The target was recombination protein NinB from Alcaligenaceae.

Target sequence: MDKQVFVLSSSQVRRNAVLAVMEAGDNMRVEIKPKGRTPAQNAFSHAWYEEISEAFPEDDELGWKCYCKLHHGVPILRAEDEEFRLAYDGTIKGLAYEQKLLAMRVFPVTSRMNVGQLTKYANAVRDDFAARGLLLEVKGA

Starting nanobody, numbered sequentially along the chain: QVQLVESGGGLVQVGGSLRLSCVVSGSTFSDDNIGWYRQAPGKRREMVADIFPNGRIFYAGSVKGRFTISRDNAKKTSYLQMNNVKPEDTGVYYCRLFDGDYYWGQGTQVTVSS

The predicted pose of the binder on its target:
Amino acid sequence: MDKQVFVLSSSQVRRNAVLAVMEAGDNMRVEIKPKGRTPAQNAFSHAWYEEISEAFPEDDELGWKCYCKLHHGVPILRAEDEEFRLAYDGTIKGLAYEQKLLAMRVFPVTSRMNVGQLTKYANAVRDDFAARGLLLEVKGA
Amino acid sequence: QVQLVESGGGLVQVGGSLRLSCVVSGSTFSDDNIGWYRQAPGKRREMVADIFPNGRIFYAGSVKGRFTISRDNAKKTSYLQMNNVKPEDTGVYYCRLFDGDYYWGQGTQVTVSS
Repeated sequence: MDKQVFVLSSSQVRRNAVLAVMEAGDNMRVEIKPKGRTPAQNAFSHAWYEEISEAFPEDDELGWKCYCKLHHGVPILRAEDEEFRLAYDGTIKGLAYEQKLLAMRVFPVTSRMNVGQLTKYANAVRDDFAARGLLLEVKGA
Repeated sequence: QVQLVESGGGLVQVGGSLRLSCVVSGSTFSDDNIGWYRQAPGKRREMVADIFPNGRIFYAGSVKGRFTISRDNAKKTSYLQMNNVKPEDTGVYYCRLFDGDYYWGQGTQVTVSS
């Protein structure tokens, strides 16, 4: 049973979503929620960490993800999310650098981001690694 | 309050050398990432070199092999040694510190002349 997702961006898509609900079998669940990250946005972010780790073998994929969360994700959320800023400043900000990286393995950063914040994050990561000689590409439009 | 002060900029001949300094106050420094960025007239600010607390160093491709970044934690100072400078290296050089927030210095002008 495949998951169906509709972004209600037009009358036609809205009508298609209604039809899908009417044609759904019993024991199906319907979720209506604000537009979030696209599957493509999630996929390219994870593909980027793998690509980074291949170009820069000083760390593995998880290590580079933690670097990106700390260096590019934390500044965005500290500026735009007061609850995050207070929690981060009260717990992680005072740690030694290696301890900050360790905390990023479990501390929610990108999972707290809306679409606009994730776009800023992706741009910052791309710009950072372009400056280091790695051109990270967004697949498809 | 974190403050960064760059110095050492000036006029340098093509092929010459120059050393920039960034003195940091109001931070622990030893646990902070330090970077050097530059901005040429009409262009975006770009990363030049980056040095992490754990000793990892990264360079922009255009300066690799010519520039060397270093840090002295006792003096809370980062250095950028610029060797074999080219006209393309002309610009304002900024020091940047990251401790969970980003802090920038005022910049120091480097002008490469023939």

All structures and binding effects described here were computed, not measured.

The first variant changed the binder's proline 53 to phenylalanine and phenylalanine 98 to tyrosine. Pro53, in CDR2, had rested against target Tyr97, and Phe98, in CDR3, against target Leu70 and His71. The predicted interface was far less stable. No reliable pose emerged, neither substitution could be blamed alone, and the starting nanobody remained the working design.

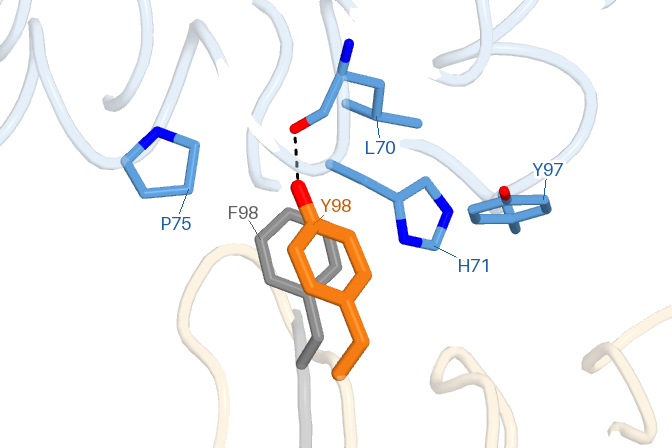
Phenylalanine 98 (gray) to tyrosine (orange), with target Leu70, His71, Pro75 and Tyr97 in blue. The close-ups each come from a single predicted structure, whose polar contacts are dashed; the description keeps to bonds found in a majority of the models.

Next came phenylalanine 52 to tryptophan, at a CDR2 position touching target Tyr67, His71 and Tyr97. Predicted binding was higher, and the substitution was kept. Trp52 lay against target Trp64 and Tyr67, suggesting that its broader ring suited this aromatic stretch of helix.

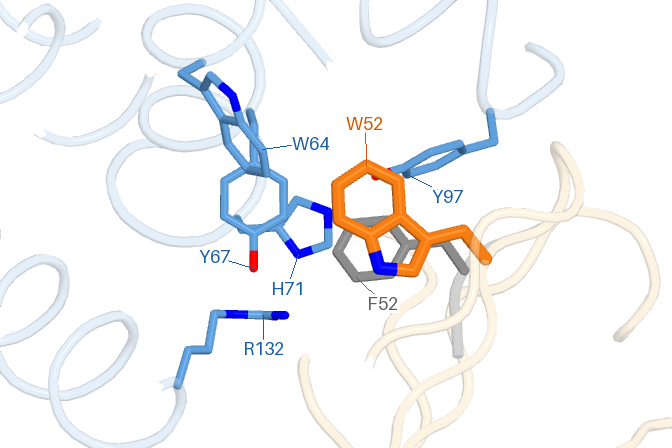
Phenylalanine 52 to tryptophan, among target Trp64, Tyr67, His71 and Tyr97.

Aspartate 31 to asparagine was paired with phenylalanine 58 to proline. Asp31, in CDR1, had touched target Ala96, while Phe58, in CDR2, had met target Phe56, Glu58 and Trp64. Relative to the working design, modelled binding deteriorated sharply. There was no dependable pose to inspect. Proline may have distorted the backbone, but its effect was not isolated.

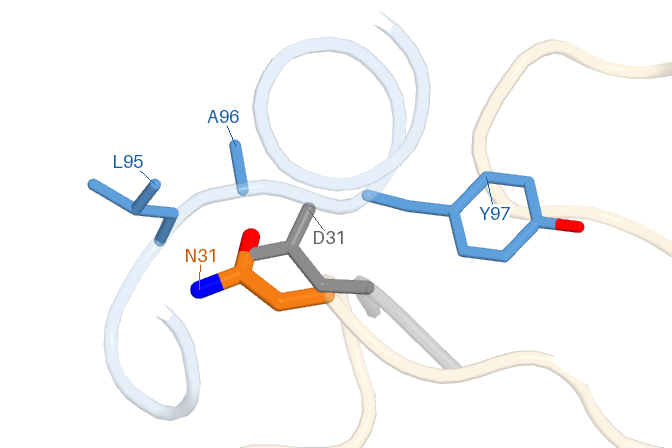
Aspartate 31 to asparagine, beside target Leu95, Ala96 and Tyr97.

Changing phenylalanine 58 to methionine replaced that same ring against target Phe56, Glu58 and Trp64. This variant was predicted to engage the target more strongly and became the working design. Met58 kept those neighbours, and binder Phe98 gained contact with target Tyr97. A flexible side chain may have fitted better, though the local contacts did not show why.

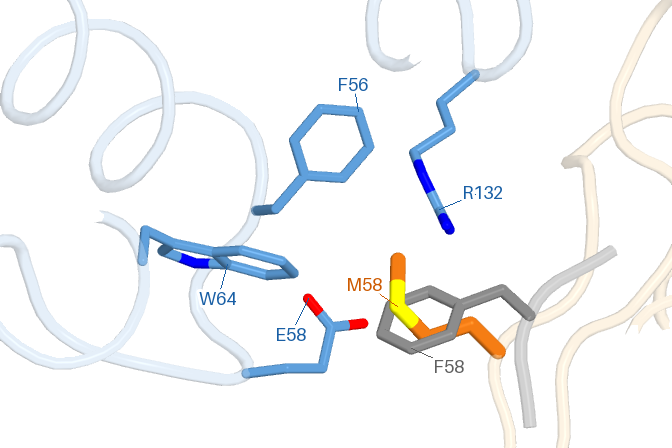
Phenylalanine 58 to methionine, with target Phe56, Glu58 and Trp64.

Phenylalanine 98 to isoleucine removed the ring that now touched target Leu70, His71 and Tyr97. Set against the working design, this was a much weaker predicted binder. Ile98 still reached target Leu70 and His71 but not Tyr97, and the binder shifted on the target. Hydrophobic character alone was apparently not enough.

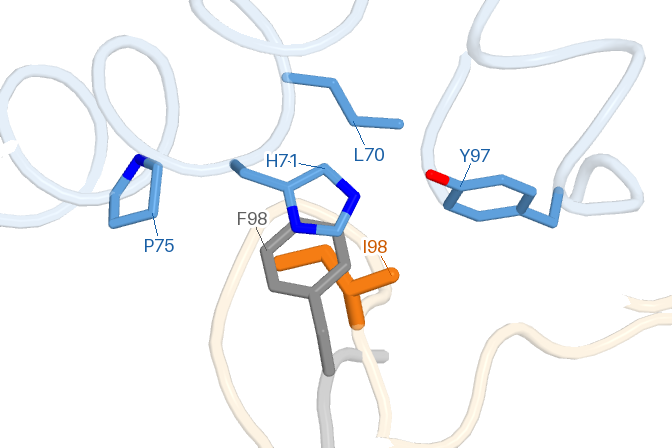
Phenylalanine 98 to isoleucine, near target Leu70, His71 and Tyr97.

Phenylalanine 98 to threonine put a small polar residue against the same patch. The computed verdict was detrimental. Thr98 touched only target His71, probably covering too little of the surface. Binder Asp99 and Asp101 gained salt bridges to target Lys100 and Lys93, respectively, which may explain why threonine cost less than isoleucine.

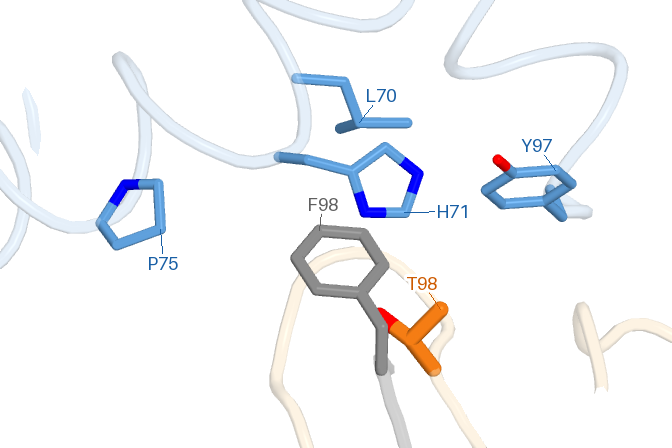
Phenylalanine 98 to threonine, with target Leu70, His71 and Tyr97.

Aspartate 31 to tyrosine altered a residue that by now lay against target Ala96 and Tyr97 and hydrogen-bonded to the latter's backbone. The modelled interface was much less stable. Tyr31 kept only target Ala96, and binder Met58 and Phe98 also lost contacts. The bulky ring seemed a poor replacement for a compact hydrogen-bond acceptor.

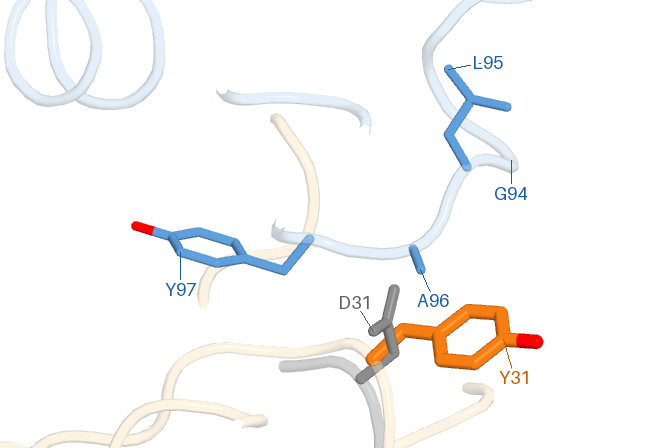
Aspartate 31 to tyrosine, alongside target Gly94, Leu95, Ala96 and Tyr97.

Arginine 96 to asparagine and tyrosine 102 to glutamate arrived together in CDR3. Arg96 had sat near the similarly charged target Arg132, while Tyr102 had touched target His71 and His72, hydrogen-bonding to His71. Predicted binding rose, and both substitutions were carried forward. Neither new residue held a lasting contact, but binder Asn33 gained packing and a hydrogen bond with target Tyr97. Relief of charge repulsion was a plausible cause, although neither substitution was tested alone.

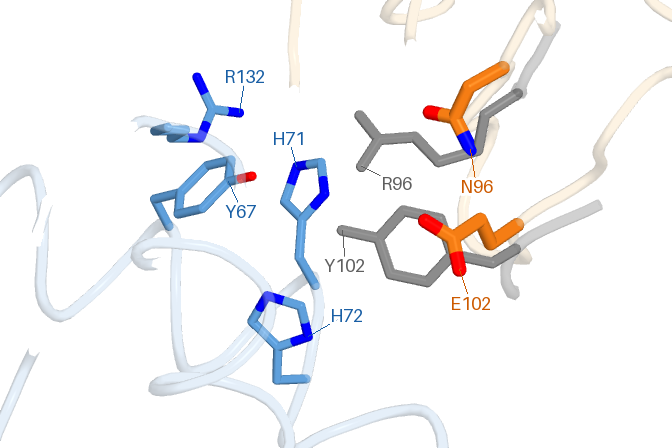
Arginine 96 to asparagine and tyrosine 102 to glutamate, with target Tyr67, His71, His72 and Arg132.

Phenylalanine 98 to histidine offered a different ring to target Leu70, His71 and Tyr97. Computed binding deteriorated greatly. His98 touched target His71 and hydrogen-bonded to its backbone, but lost the other partners. The new bond apparently could not make up for a larger, nonpolar ring.

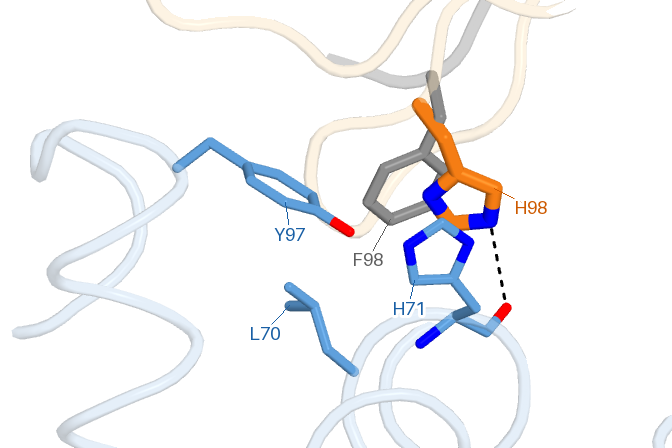
Phenylalanine 98 to histidine, beside target Leu70, His71 and Tyr97.

Glycine 100 to aspartate added a side chain at a CDR3 position with no consistent target contact. The variant was predicted to engage the target more strongly and became the working design. Asp100 packed against target Tyr88, hydrogen-bonded to it, and formed salt bridges with target Lys93 and Lys100. Binder Asp99 also traded its backbone hydrogen bond to target Lys100 for a salt bridge. The added negative charge likely complemented these lysines.

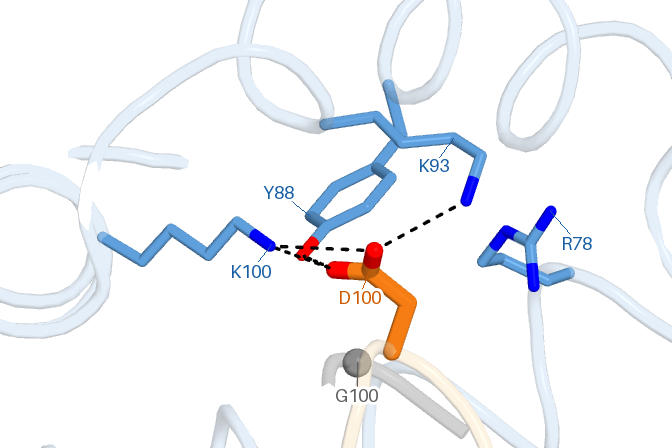
Glycine 100 to aspartate, among target Arg78, Tyr88, Lys93 and Lys100.

Aspartate 99 to glycine and aspartate 100 to tyrosine then replaced both acids facing those lysines. The result was a far weaker predicted binder than the working design. Gly99 had no regular partner, while Tyr100 touched target Arg78 and Lys93 and hydrogen-bonded to the arginine. Losing both charges probably outweighed these contacts.

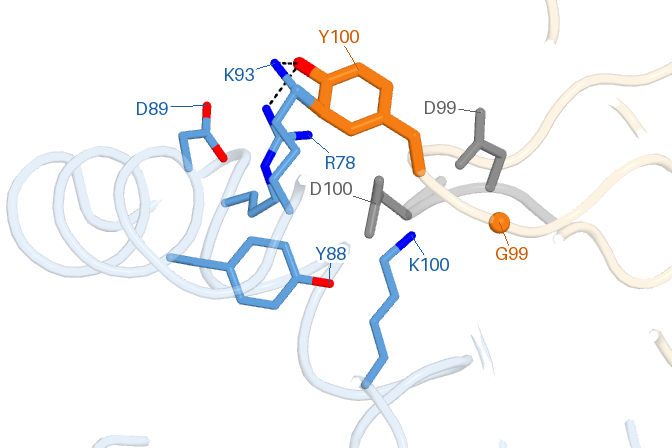
Aspartate 99 to glycine and aspartate 100 to tyrosine, with target Arg78, Tyr88, Lys93 and Lys100.

Another variant combined arginine 56 to tyrosine with phenylalanine 98 to asparagine. Arg56, in CDR2, had formed a salt bridge with target Asp59 and a hydrogen bond to the backbone of target Glu58, and Phe98 had covered target Leu70, His71 and Tyr97. The pair was computed to be severely detrimental. With no trustworthy pose, the cause could have been the lost charge, the lost ring or both.

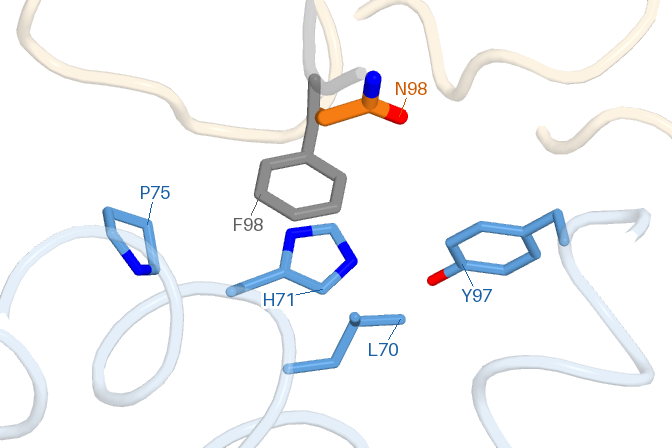
Phenylalanine 98 to asparagine, laid onto the earlier design's pose beside target Leu70, His71 and Tyr97.

Aspartate 101 to tyrosine changed the CDR3 residue that formed a salt bridge with target Arg78. The interface was predicted to be far less stable. Tyr101 leaned on target Pro75 instead, and binder Met47 lost its packing against target Ala131. The charge pair seemed to be worth more than the ring's contact.

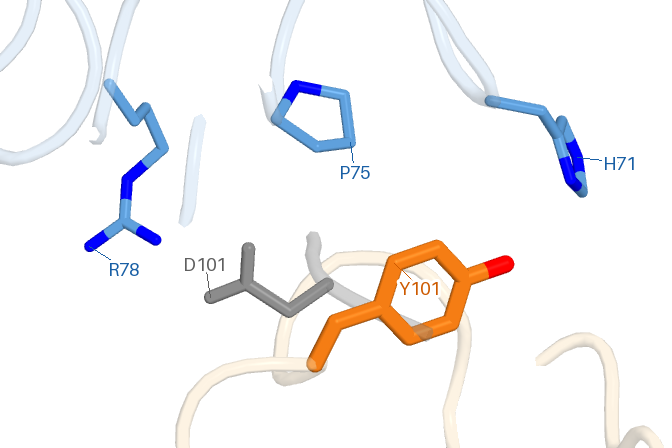
Aspartate 101 to tyrosine, near target His71, Pro75 and Arg78.

Aspartate 31 to serine came with aspartate 50 to phenylalanine. Asp31 had held target Ala96 and Tyr97, and Asp50, in CDR2, had paired with target Arg132. Predicted binding was lower. Ser31 only grazed target Tyr97, and Phe50 scarcely reached target Tyr67 and Arg132. Either the missing hydrogen bond or the missing salt bridge could have contributed.

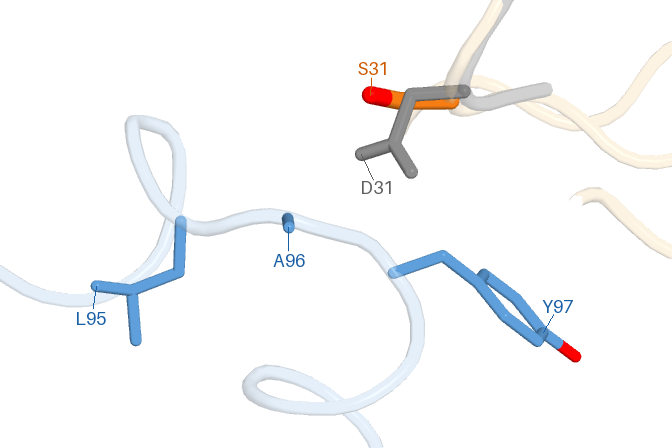
Aspartate 31 to serine, with target Leu95, Ala96 and Tyr97.

Aspartate 100 to tryptophan exchanged the acid contacting target Tyr88, Lys93 and Lys100 for a large aromatic group. Modelled binding fell steeply. Trp100 touched only target Lys93, and the binder moved, consistent with a site that preferred a small, charged side chain.

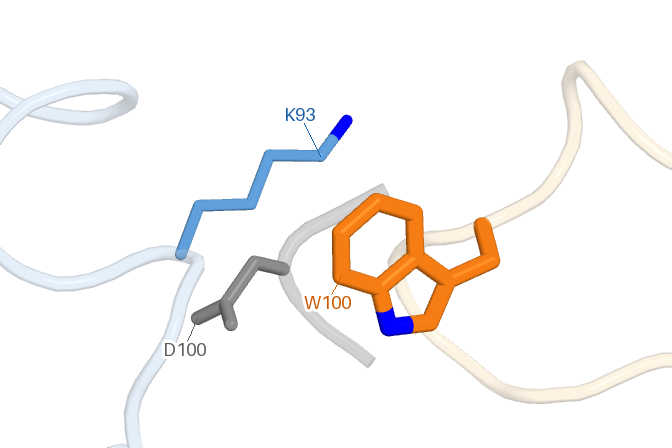
Aspartate 100 to tryptophan beside target Lys93, with the old binder laid onto the new pose.

Aspartate 99 to glutamine neutralized a residue paired with target Lys100. This variant was predicted to engage the target about as strongly as the working design and was not adopted. Gln99 made no persistent contact, binder Asp100 lost its bridge to target Lys93, and binder Phe98 lost touch with target Tyr97. Those interactions appeared dispensable here, perhaps because Asp100 still held target Tyr88 and Lys100.

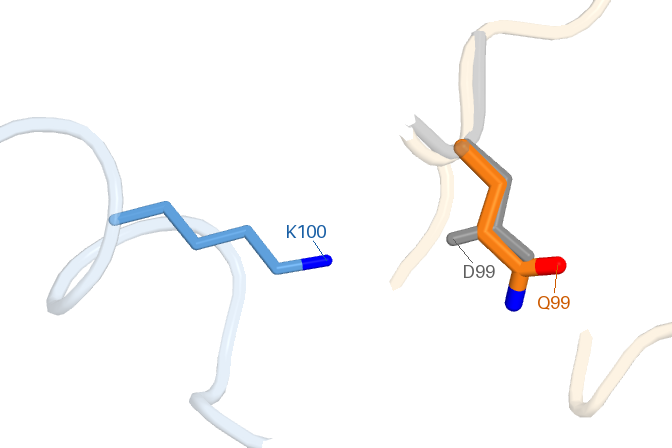
Aspartate 99 to glutamine, next to target Lys100.

Phenylalanine 98 to glycine and aspartate 100 to isoleucine changed both the ring beside target Leu70 and His71 and the acid beside target Tyr88 and the lysines. The variant was a much weaker binder in the prediction. It could not be placed reliably on the target, so contacts offered no explanation, though both positions had been sensitive to single substitutions.

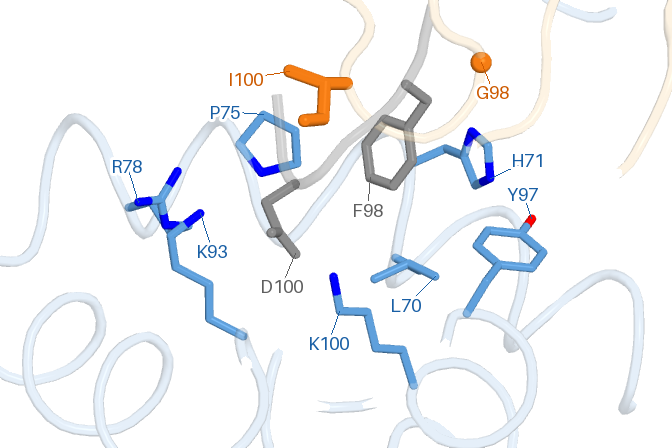
Phenylalanine 98 to glycine and aspartate 100 to isoleucine, laid onto the earlier design's pose with target Leu70, His71, Lys93 and Lys100.

Aspartate 31 to glutamate and aspartate 50 to glutamate lengthened two acids, the first facing target Ala96 and Tyr97 and the second target Arg132. The computed effect was negligible, and the working design kept its aspartates. Glu31 preserved the hydrogen bond to the target backbone and Glu50 the salt bridge, suggesting that extra length was tolerable when the chemistry stayed the same.

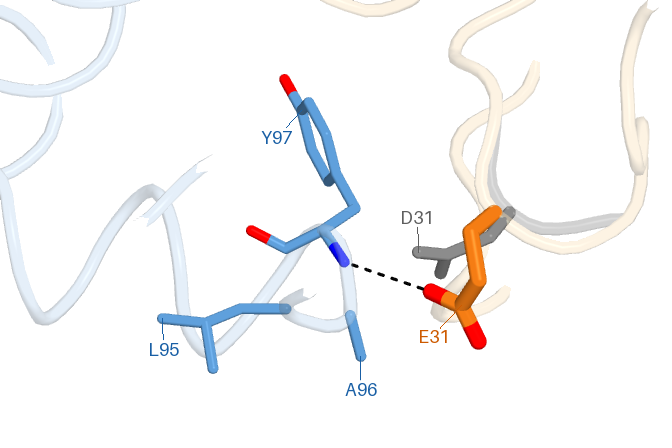
Aspartate 31 to glutamate, beside target Leu95, Ala96 and Tyr97.

The best design overall carried phenylalanine 52 to tryptophan, phenylalanine 58 to methionine, arginine 96 to asparagine, glycine 100 to aspartate and tyrosine 102 to glutamate. It was predicted to bind far better than the starting nanobody, with a confidently modelled interface.

Final sequence: QVQLVESGGGLVQVGGSLRLSCVVSGSTFSDDNIGWYRQAPGKRREMVADIWPNGRIMYAGSVKGRFTISRDNAKKTSYLQMNNVKPEDTGVYYCNLFDDDEYWGQGTQVTVSS

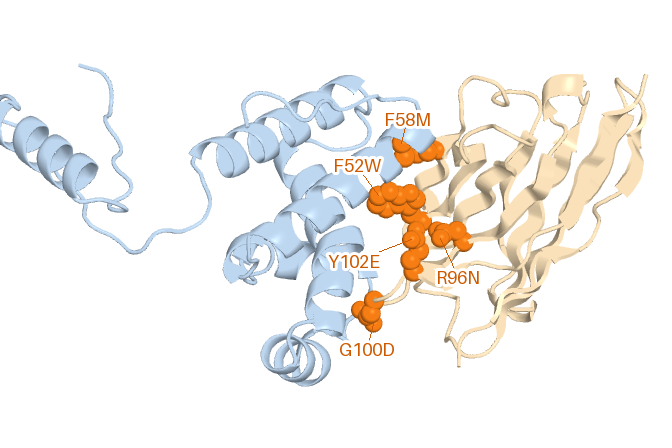
The final complex, with the target in pale blue, the binder in pale orange and the side chains that differ from the start as orange spheres.

Against NinB, the predictions favored hydrophobic packing supported by well-placed charges. The packing came from tryptophan at binder position 52, against target Trp64, Tyr67 and Tyr97, methionine at 58, against target Phe56, Glu58 and Trp64, and phenylalanine at 98, against target Leu70 and His71. Aspartates were favored at binder positions 100 and 101, the first facing target Tyr88, Lys93 and Lys100 and the second target Arg78, while the acid at 99 mattered less. Evidence drawn largely from paired substitutions also supported keeping acids at binder positions 31 and 50 and arginine at 56, and keeping positive charge away from target Arg132. The predictions argued against bulky aromatics at binder positions 31, 100 and 101, and against every replacement tried for Phe98.